# A nanobody against a Mesorhizobium HPt domain

A leucine on one of the target's helices stands out at this site, surrounded by framework and loop side chains of the starting nanobody. The target is an HPt domain-containing protein from Mesorhizobium, possibly just one domain of it.

Target sequence: MDVAQDALDKLLDLIGGDQDSLAELIESFLEESTLLVEQMRRAAESGDRSGLGRAAHTLKSSARDFGANQLSALCAAMEQSCRASMPGGAATEVELIADACDRVSGDLSSRLADLKRGGQPNEHRIGDTTT

Starting nanobody: QVQLVETGGGLVQAGGSLRLSCVASGGTFDDQIAGWFRQAPGKERDFVAGIVSPAGYIYYQDSVKGRFTISRDNAKNTVYLQMNSLKPEDTAVYYCKALVSPYDDDDDDDDVWGRGTLVTVSS

Computed backbone of the complex, before any changes:
């Protein structure tokens, strides 16, 4: 349940129905999310509160665009915690974010493979991809 | 709760320009995906333009490319559509659609449609 069932259909609509563009967005997310998690790790290790909060904010927004609601919620909690002070459990929370990000990346990689095979979503919804 | 309100529509001569605004209330765009759609009388709603992520990936329907520009100003919580070189076939109700981050902690993360603003282009 890491990527909402209808999220890619909604995203596809907002980019004009171009499946090649959707594939490019997925590829960009897979790369960006890896970089953002590494940025969070470095910020947590160095005590960089504002850097941790900014990276969490960016991943929150990107995850939401793909319907990765649990990942987005974890990032939102991290962002909020960083407003008050450096969270004492930052390294632990970053690893929870990393684990959720790995699951989302697995889901999106599977969908990317389907797009490259010329797979076609149903007119109303993507097929059964429930968790 | 979260609402999108479009403004800036109206009557304009062919060749003219209009700028549409979509303002969010009850939430923030926060670099979320947003787009513009239009519905001509008797037609289905069609994609016009979309803007994705902080990197600003931008997509346009072929018929508006080079004439329309989508943009976003997060400080004003607003998404824009600048429409230049308007043609009578651009006549439609224009709708904003976006995924908006609610100010409320409730997990209401579906995308939202605006009410629409009418654009009429006279020859």
């Amino acid at each position: 349940m890491d990527v909402a069932q209808d999220a890619l259909d909604k995203l596809l609509d907002l980019i004009g129905g171009d499946q090649d563009s959707l594939a490019e967005l997925i590829e960009s997310f897979l790369e960006e999310s890896t970089l953002l998690v590494e940025q969070m790790r470095r910020a947590a290790e160095s005590g960089d509160r504002s850097g941790l909060g900014r990276a969490a904010h960016t991943l929150k927004s990107s995850a939401r665009d793909f319907g990765a609601n649990q990942l987005s919620a974890l990032c939102a909690a991290m962002e909020q915690s960083c407003r008050a002070s450096m969270p004492g459990g930052a390294a632990t929370e970053v690893e929870l974010i990393a684990d959720a990000c790995d699951r989302v990346s697995g889901d999106l990689s599977s969908r990317l493979a389907d797009l490259k095979r010329g797979g076609q979503p149903n007119e109303h919804r993507i097929g059964d991809t429930t968790t | 709760q979260v609402q999108l309100v479009e403004t800036g529509g109206g009557l304009v001569q062919a060749g003219g320009s209009l700028r549409l605004s979509c303002v969010a209330s009850g939430g923030t765009f926060d670099d979320q995906i947003a787009g513009w759609f239009r519905q001509a009388p008797g037609k289905e709603r069609d994609f016009v333009a979309g803007i994705v992520s902080p990197a600003g990936y931008i997509y346009y329907q072929d018929s508006v490319k080079g004439r329309f520009t989508i943009s976003r100003d997060n400080a004003k919580n607003t998404v824009y559509l600048q429409m230049n070189s308007l043609k009578p076939e651009d006549t439609a109700v224009y709708y904003c659609k976006a995924l908006v981050s609610p100010y409320d902690d409730d997990d209401d993360d579906d995308d939202v449609w605006g009410r629409g603003t009418l654009v009429t282009v006279s020859s």

That leucine is target Leu14, met by binder Ile33, Phe37, Phe47 and Lys97. Numbering is sequential along each chain and follows no antibody scheme. The structures are computed, as is the direction of every shift in binding, and no measurement confirms them. Each variant is built on the running best and compared with it.

## Serine 53 to asparagine, aspartate 110 to lysine

This variant scores below the starting design. Binder Ser53 in CDR2 grazes target Asp65, while Asp110 in CDR3 forms a salt bridge with target Lys10. A lysine facing Lys10 may be repelled, but the variant has no reliable pose to check.

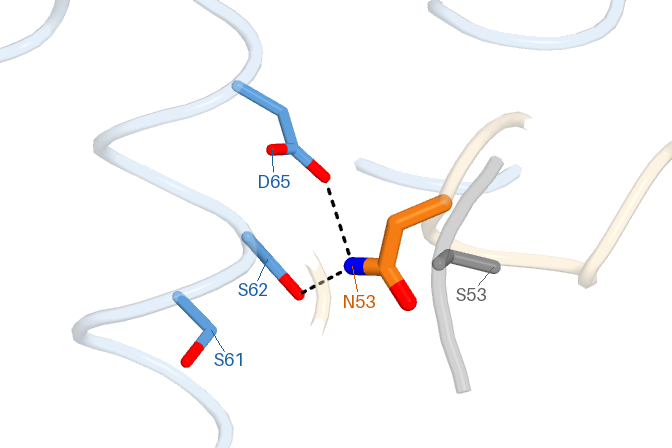
Serine 53 to asparagine, with the old side chain gray, the new one orange, and target Ser61, Ser62 and Asp65 blue. These views use one predicted model apiece and draw its polar contacts as dashes; some don't hold up in repeat predictions, and the text doesn't count them.

## Aspartate 30 to serine, aspartate 111 to asparagine

Predicted affinity falls. Binder Asp30 in CDR1 pairs with target Lys60, and Asp111 in CDR3 brushes target Lys10. Removing negative charges near lysines plausibly costs attraction, though the new placement is uncertain.

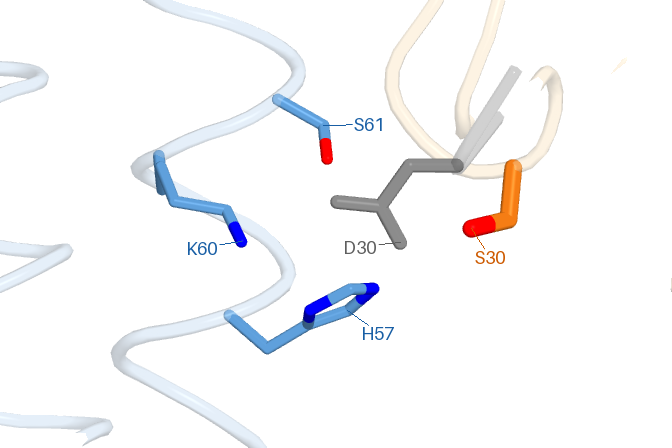
Aspartate 30 to serine, overlaid on the earlier pose, with target His57, Lys60 and Ser61.

## Serine 101 to glutamine, aspartate 110 to glutamate

These CDR3 changes are predicted to impair binding. Binder Ser101 hydrogen-bonds to target Arg64, and binder Asp110 pairs with target Lys10. Longer side chains might misalign these contacts, but the variant cannot be placed with confidence.

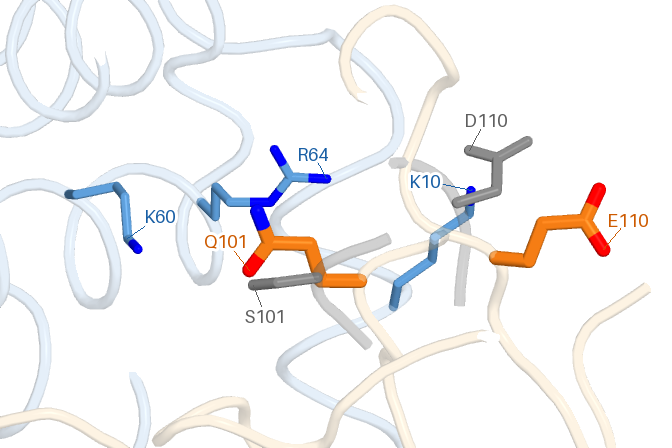
Serine 101 to glutamine and aspartate 110 to glutamate, with target Lys10, Lys60 and Arg64.

## Proline 54 to valine

The variant is predicted to bind more tightly and becomes the running best. In CDR2, proline makes no lasting contact, whereas valine nestles against target Leu25, Ser28, Phe29, Ser62 and Phe66. Binder Ser53 also settles against target Ser61. Burying a branched hydrocarbon in this partly hydrophobic patch probably explains the gain.

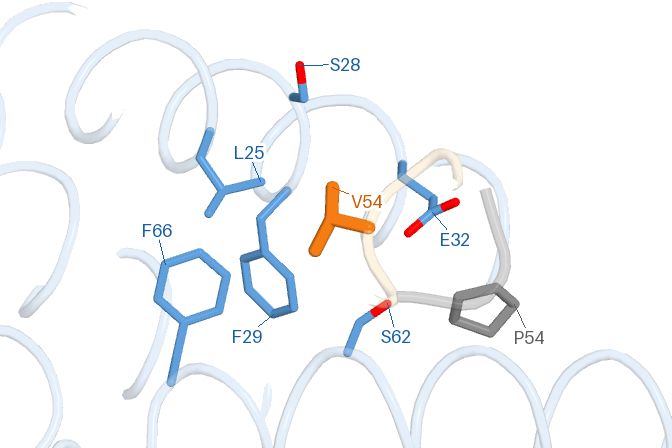
Proline 54 to valine, the old binder overlaid on the new pose, with target Leu25, Phe29 and Phe66.

## Tyrosine 57 to arginine, aspartate 107 to phenylalanine

Predicted affinity rises, and both changes are kept. In CDR2, Arg57 retains the tyrosine's hydrogen bond to target Ser28 and trades ring packing for a salt bridge with target Glu24. Binder Lys97 also pairs with target Asp13. Neither residue at CDR3 position 107 makes steady contact, but its contribution cannot be separated out.

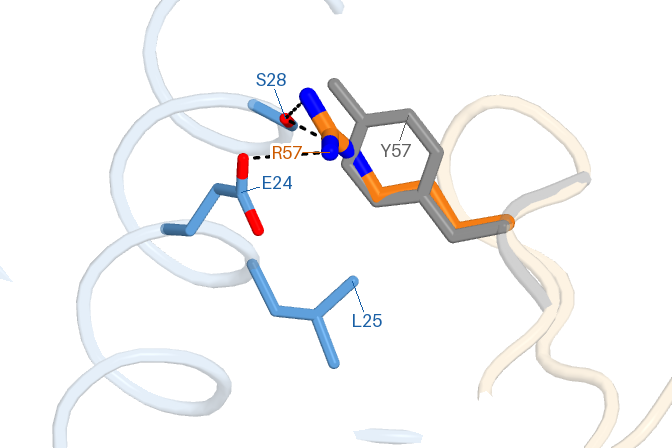
Tyrosine 57 to arginine, with target Glu24, Leu25 and Ser28.

## Glycine 35 to proline, tyrosine 59 to leucine

The pair scores far below the running best. Local contacts hardly explain this: CDR1 position 35 still grazes target Leu14, and CDR2 position 59 still meets target Ile15 and Ser21. Binder Val54 and Asp111 lose target Leu25 and Lys10, respectively, suggesting a wider shift.

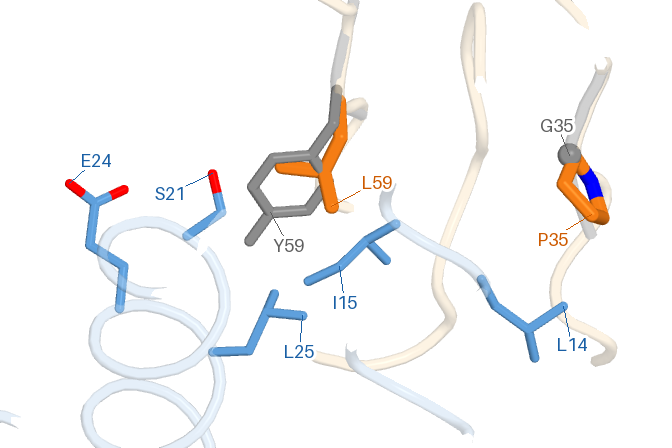
Glycine 35 to proline and tyrosine 59 to leucine, with target Leu14, Ile15 and Ser21.

## Valine 52 to leucine

This CDR2 change is predicted to diminish binding. Leucine keeps target Leu25 and reaches Ile15, but binder Val54 loses target Leu25 and Ser28. The larger side chain may gain its contact at its neighbor's expense.

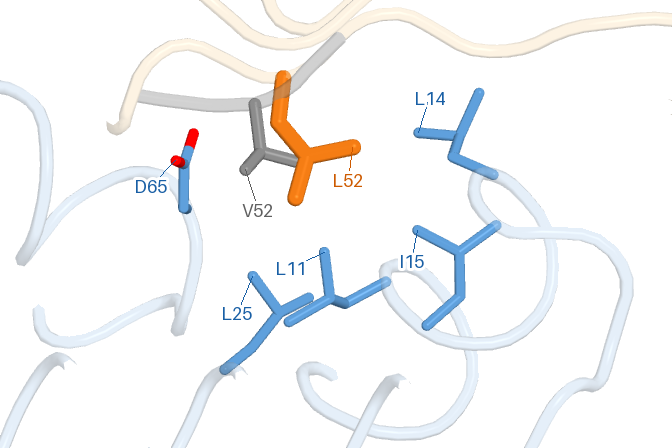
Valine 52 to leucine, with target Leu14, Ile15 and Leu25.

## Glutamine 32 to isoleucine, arginine 57 to tyrosine

The variant is predicted to bind more weakly. In CDR1, Gln32 rests against target Arg64, while isoleucine finds no steady partner. Binder Tyr57 keeps the hydrogen bond to target Ser28 but replaces the Glu24 salt bridge with packing. Either loss could matter.

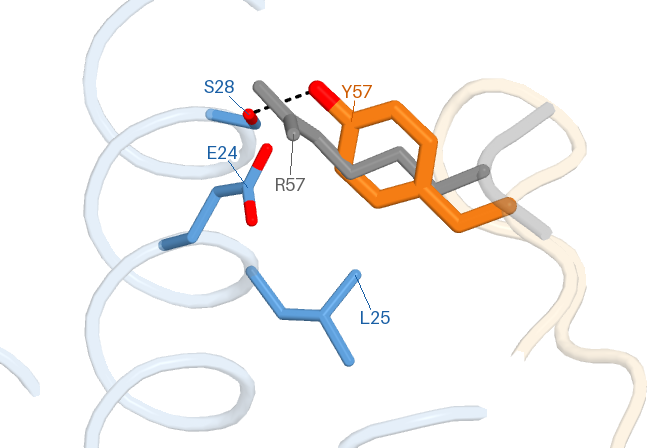
Arginine 57 to tyrosine, with target Glu24, Leu25 and Ser28.

## Serine 53 to glycine, aspartate 110 to glutamate

Together these score below the running best. Binder position 53 loses its packing against target Ser61 and its backbone hydrogen bond to Asp65, and binder position 110 loses a faint contact with target Lys10. Glycine may loosen CDR2, since binder Val54 also leaves target Leu25, Ser28 and Phe29.

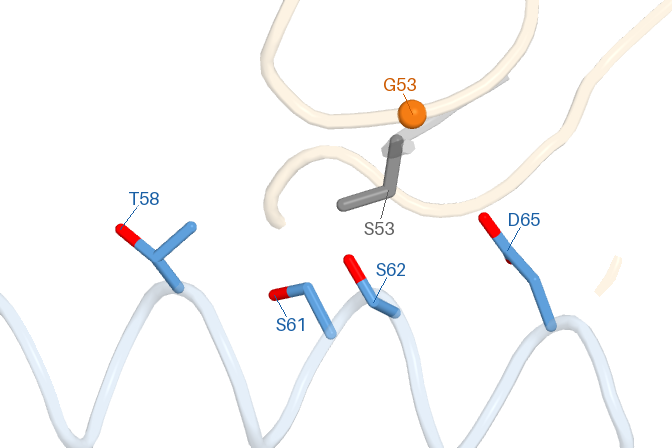
Serine 53 to glycine, with target Ser61, Ser62 and Asp65.

## Glycine 50 to leucine, tyrosine 59 to aspartate

Predicted affinity falls sharply, and no trustworthy pose emerges. In CDR2, Gly50 lies near target Leu14, and Tyr59 covers target Ile15 and Ser21. Crowding at the first position and charge beside a hydrophobic surface at the second are both possible causes.

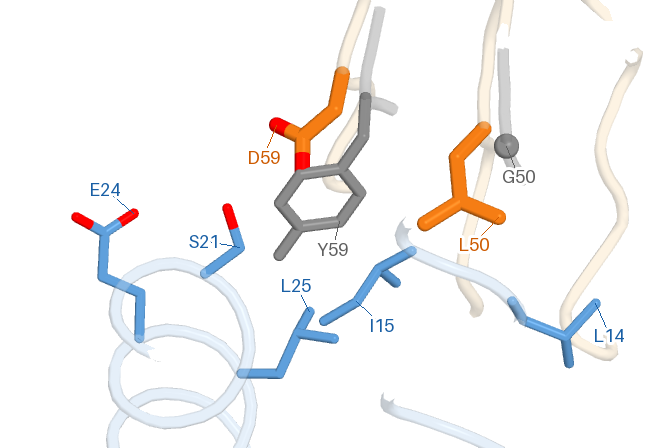
Glycine 50 to leucine and tyrosine 59 to aspartate, with target Leu14, Ile15 and Ser21.

## Aspartate 30 to arginine, serine 53 to methionine

These changes are predicted to impair binding severely. Binder Asp30's salt bridges to target Lys60 and Arg64 vanish, as expected from a charge reversal. Binder Met53 also gives up serine's contacts with target Ser61 and Asp65, so both changes may contribute.

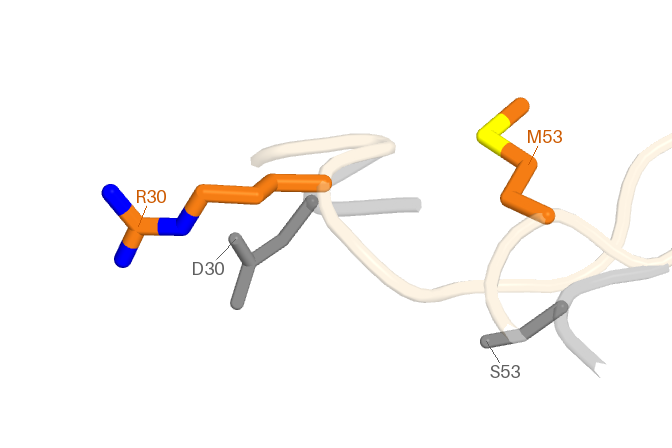
Aspartate 30 to arginine and serine 53 to methionine, the old binder overlaid on the new pose.

## Tyrosine 59 to isoleucine

Isoleucine scores below tyrosine. It holds target Ile15 but loses Ser21, and the binder's framework Phe47 slips off target Leu14. The long aromatic side chain seems to support this edge of the interface better.

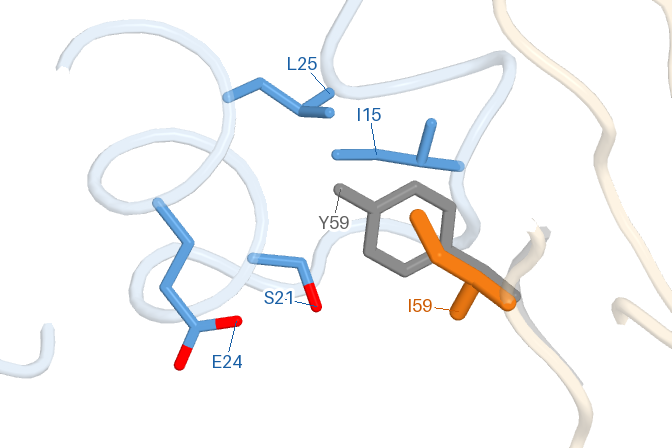
Tyrosine 59 to isoleucine, with target Ile15 and Ser21.

## Aspartate 108 to valine, aspartate 109 to leucine

This CDR3 pair is predicted to boost binding and is carried forward. Binder position 109 exchanges a salt bridge with target Arg64 for a backbone hydrogen bond to target Lys10, while position 108 still lacks a steady partner. Binder Leu99 gains packing against Lys10, though binder Ser101 loses its bond to Arg64. A less acidic loop may settle more favorably.

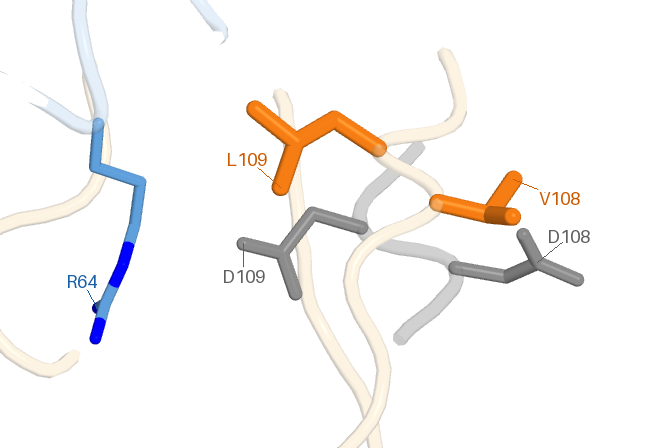
Aspartate 108 to valine and aspartate 109 to leucine, with target Arg64.

## Valine 54 to proline, phenylalanine 107 to leucine

The variant is predicted to bind far more weakly. Binder Pro54 only skims target Glu32 and Ser62, losing valine's broad packing and its backbone hydrogen bond to target Asp65. Proline has no amide hydrogen to donate. Binder position 107 makes only glancing contacts either way, so position 54, isolated earlier, is the likelier cause.

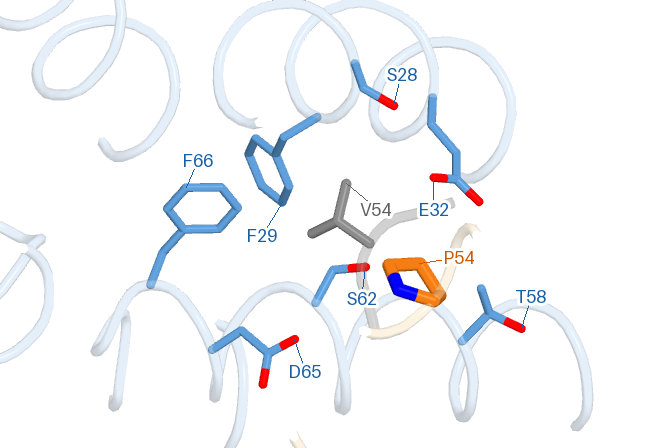
Valine 54 to proline, with target Phe29, Ser62, Asp65 and Phe66.

## Arginine 57 to tyrosine

With this change alone, predicted affinity falls. Binder Arg57 now lies against target Leu25 and hydrogen-bonds to Ser28, with no salt bridge. Tyrosine keeps both contacts and adds packing, so the contacts do not explain the result.

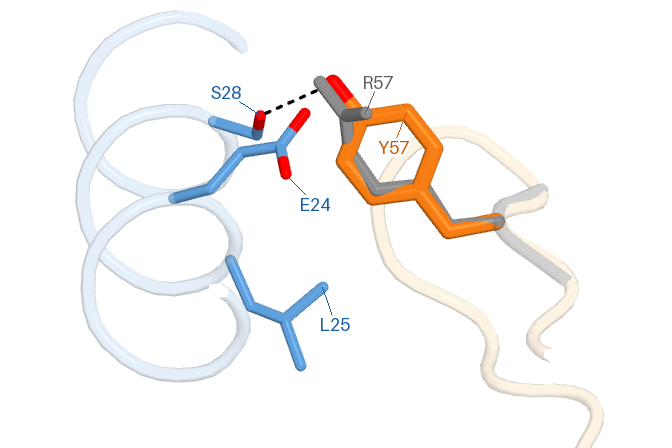
Arginine 57 to tyrosine, with target Glu24, Leu25 and Ser28.

## Glycine 50 to serine, arginine 57 to serine

The two serines are predicted to diminish binding. Binder Ser50 gains a hydrogen bond to the backbone of target Leu14, but binder Ser57 loses target Ser28 and scarcely reaches Leu25. Binder Val54 also parts from target Asp65. The losses apparently outweigh the new bond.

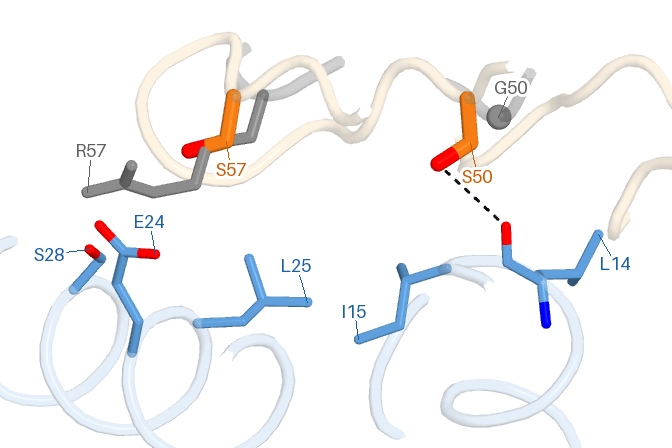
Glycine 50 to serine and arginine 57 to serine, with target Leu14, Leu25 and Ser28.

## Isoleucine 33 to proline, aspartate 111 to glutamate

This variant scores above the running best and replaces it. In CDR1, Pro33 keeps isoleucine's contacts with target Leu14 and Asp65. Binder Glu111 stays against target Lys10, despite the like charge of target Asp13 nearby. Elsewhere, binder Asp106 gains target Ala68, and binder Phe107 gains target Phe66 and Asp107. Better CDR3 packing may explain the gain, but neither change can be credited alone.

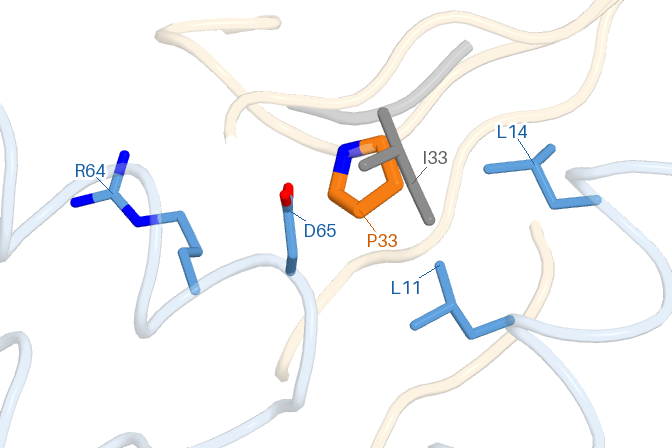
Isoleucine 33 to proline, with target Leu11, Leu14, Arg64 and Asp65.

## What this target wants from a binder

The overall best design carries Pro33, Val54, Arg57, Phe107, Val108, Leu109 and Glu111. It scores far above the start, and its interface is predicted with confidence.

Final nanobody: QVQLVETGGGLVQAGGSLRLSCVASGGTFDDQPAGWFRQAPGKERDFVAGIVSVAGRIYYQDSVKGRFTISRDNAKNTVYLQMNSLKPEDTAVYYCKALVSPYDDDFVLDEVWGRGTLVTVSS

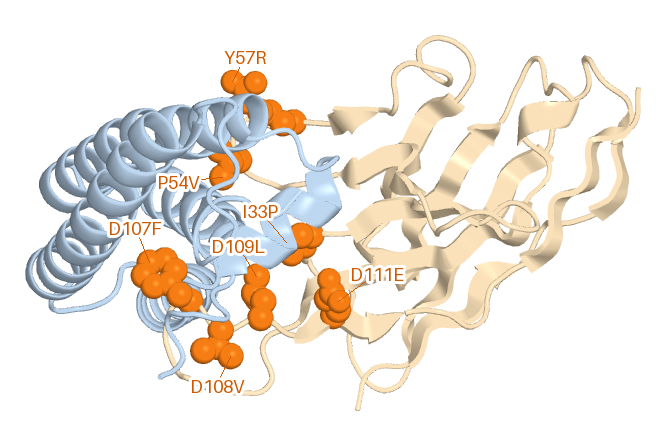
The final complex, with the target pale blue, the binder pale orange and side chains that differ from the start as orange spheres.

The predictions favor a compact hydrophobic side chain at binder position 54, where valine meets target Leu25, Phe29 and Phe66. Around it in CDR2, they prefer valine to leucine at 52, arginine to tyrosine at 57, and tyrosine to isoleucine at 59. Binder Pro33, Phe37, Phe47, Lys97 and Leu99 give target Leu14 a largely nonpolar cover.

On the weaker evidence of paired changes, they favor an acid at binder position 30 near target Lys60 and Arg64, serine at 53, and glycine at 35 and 50. They also favor a less acidic CDR3, whose hydrophobic Phe107 and Leu109 both pack against the target and make backbone hydrogen bonds to it.

The modelled results argue against proline at 54, positive charge at 30, and added contacts that come at the cost of Val54's fit.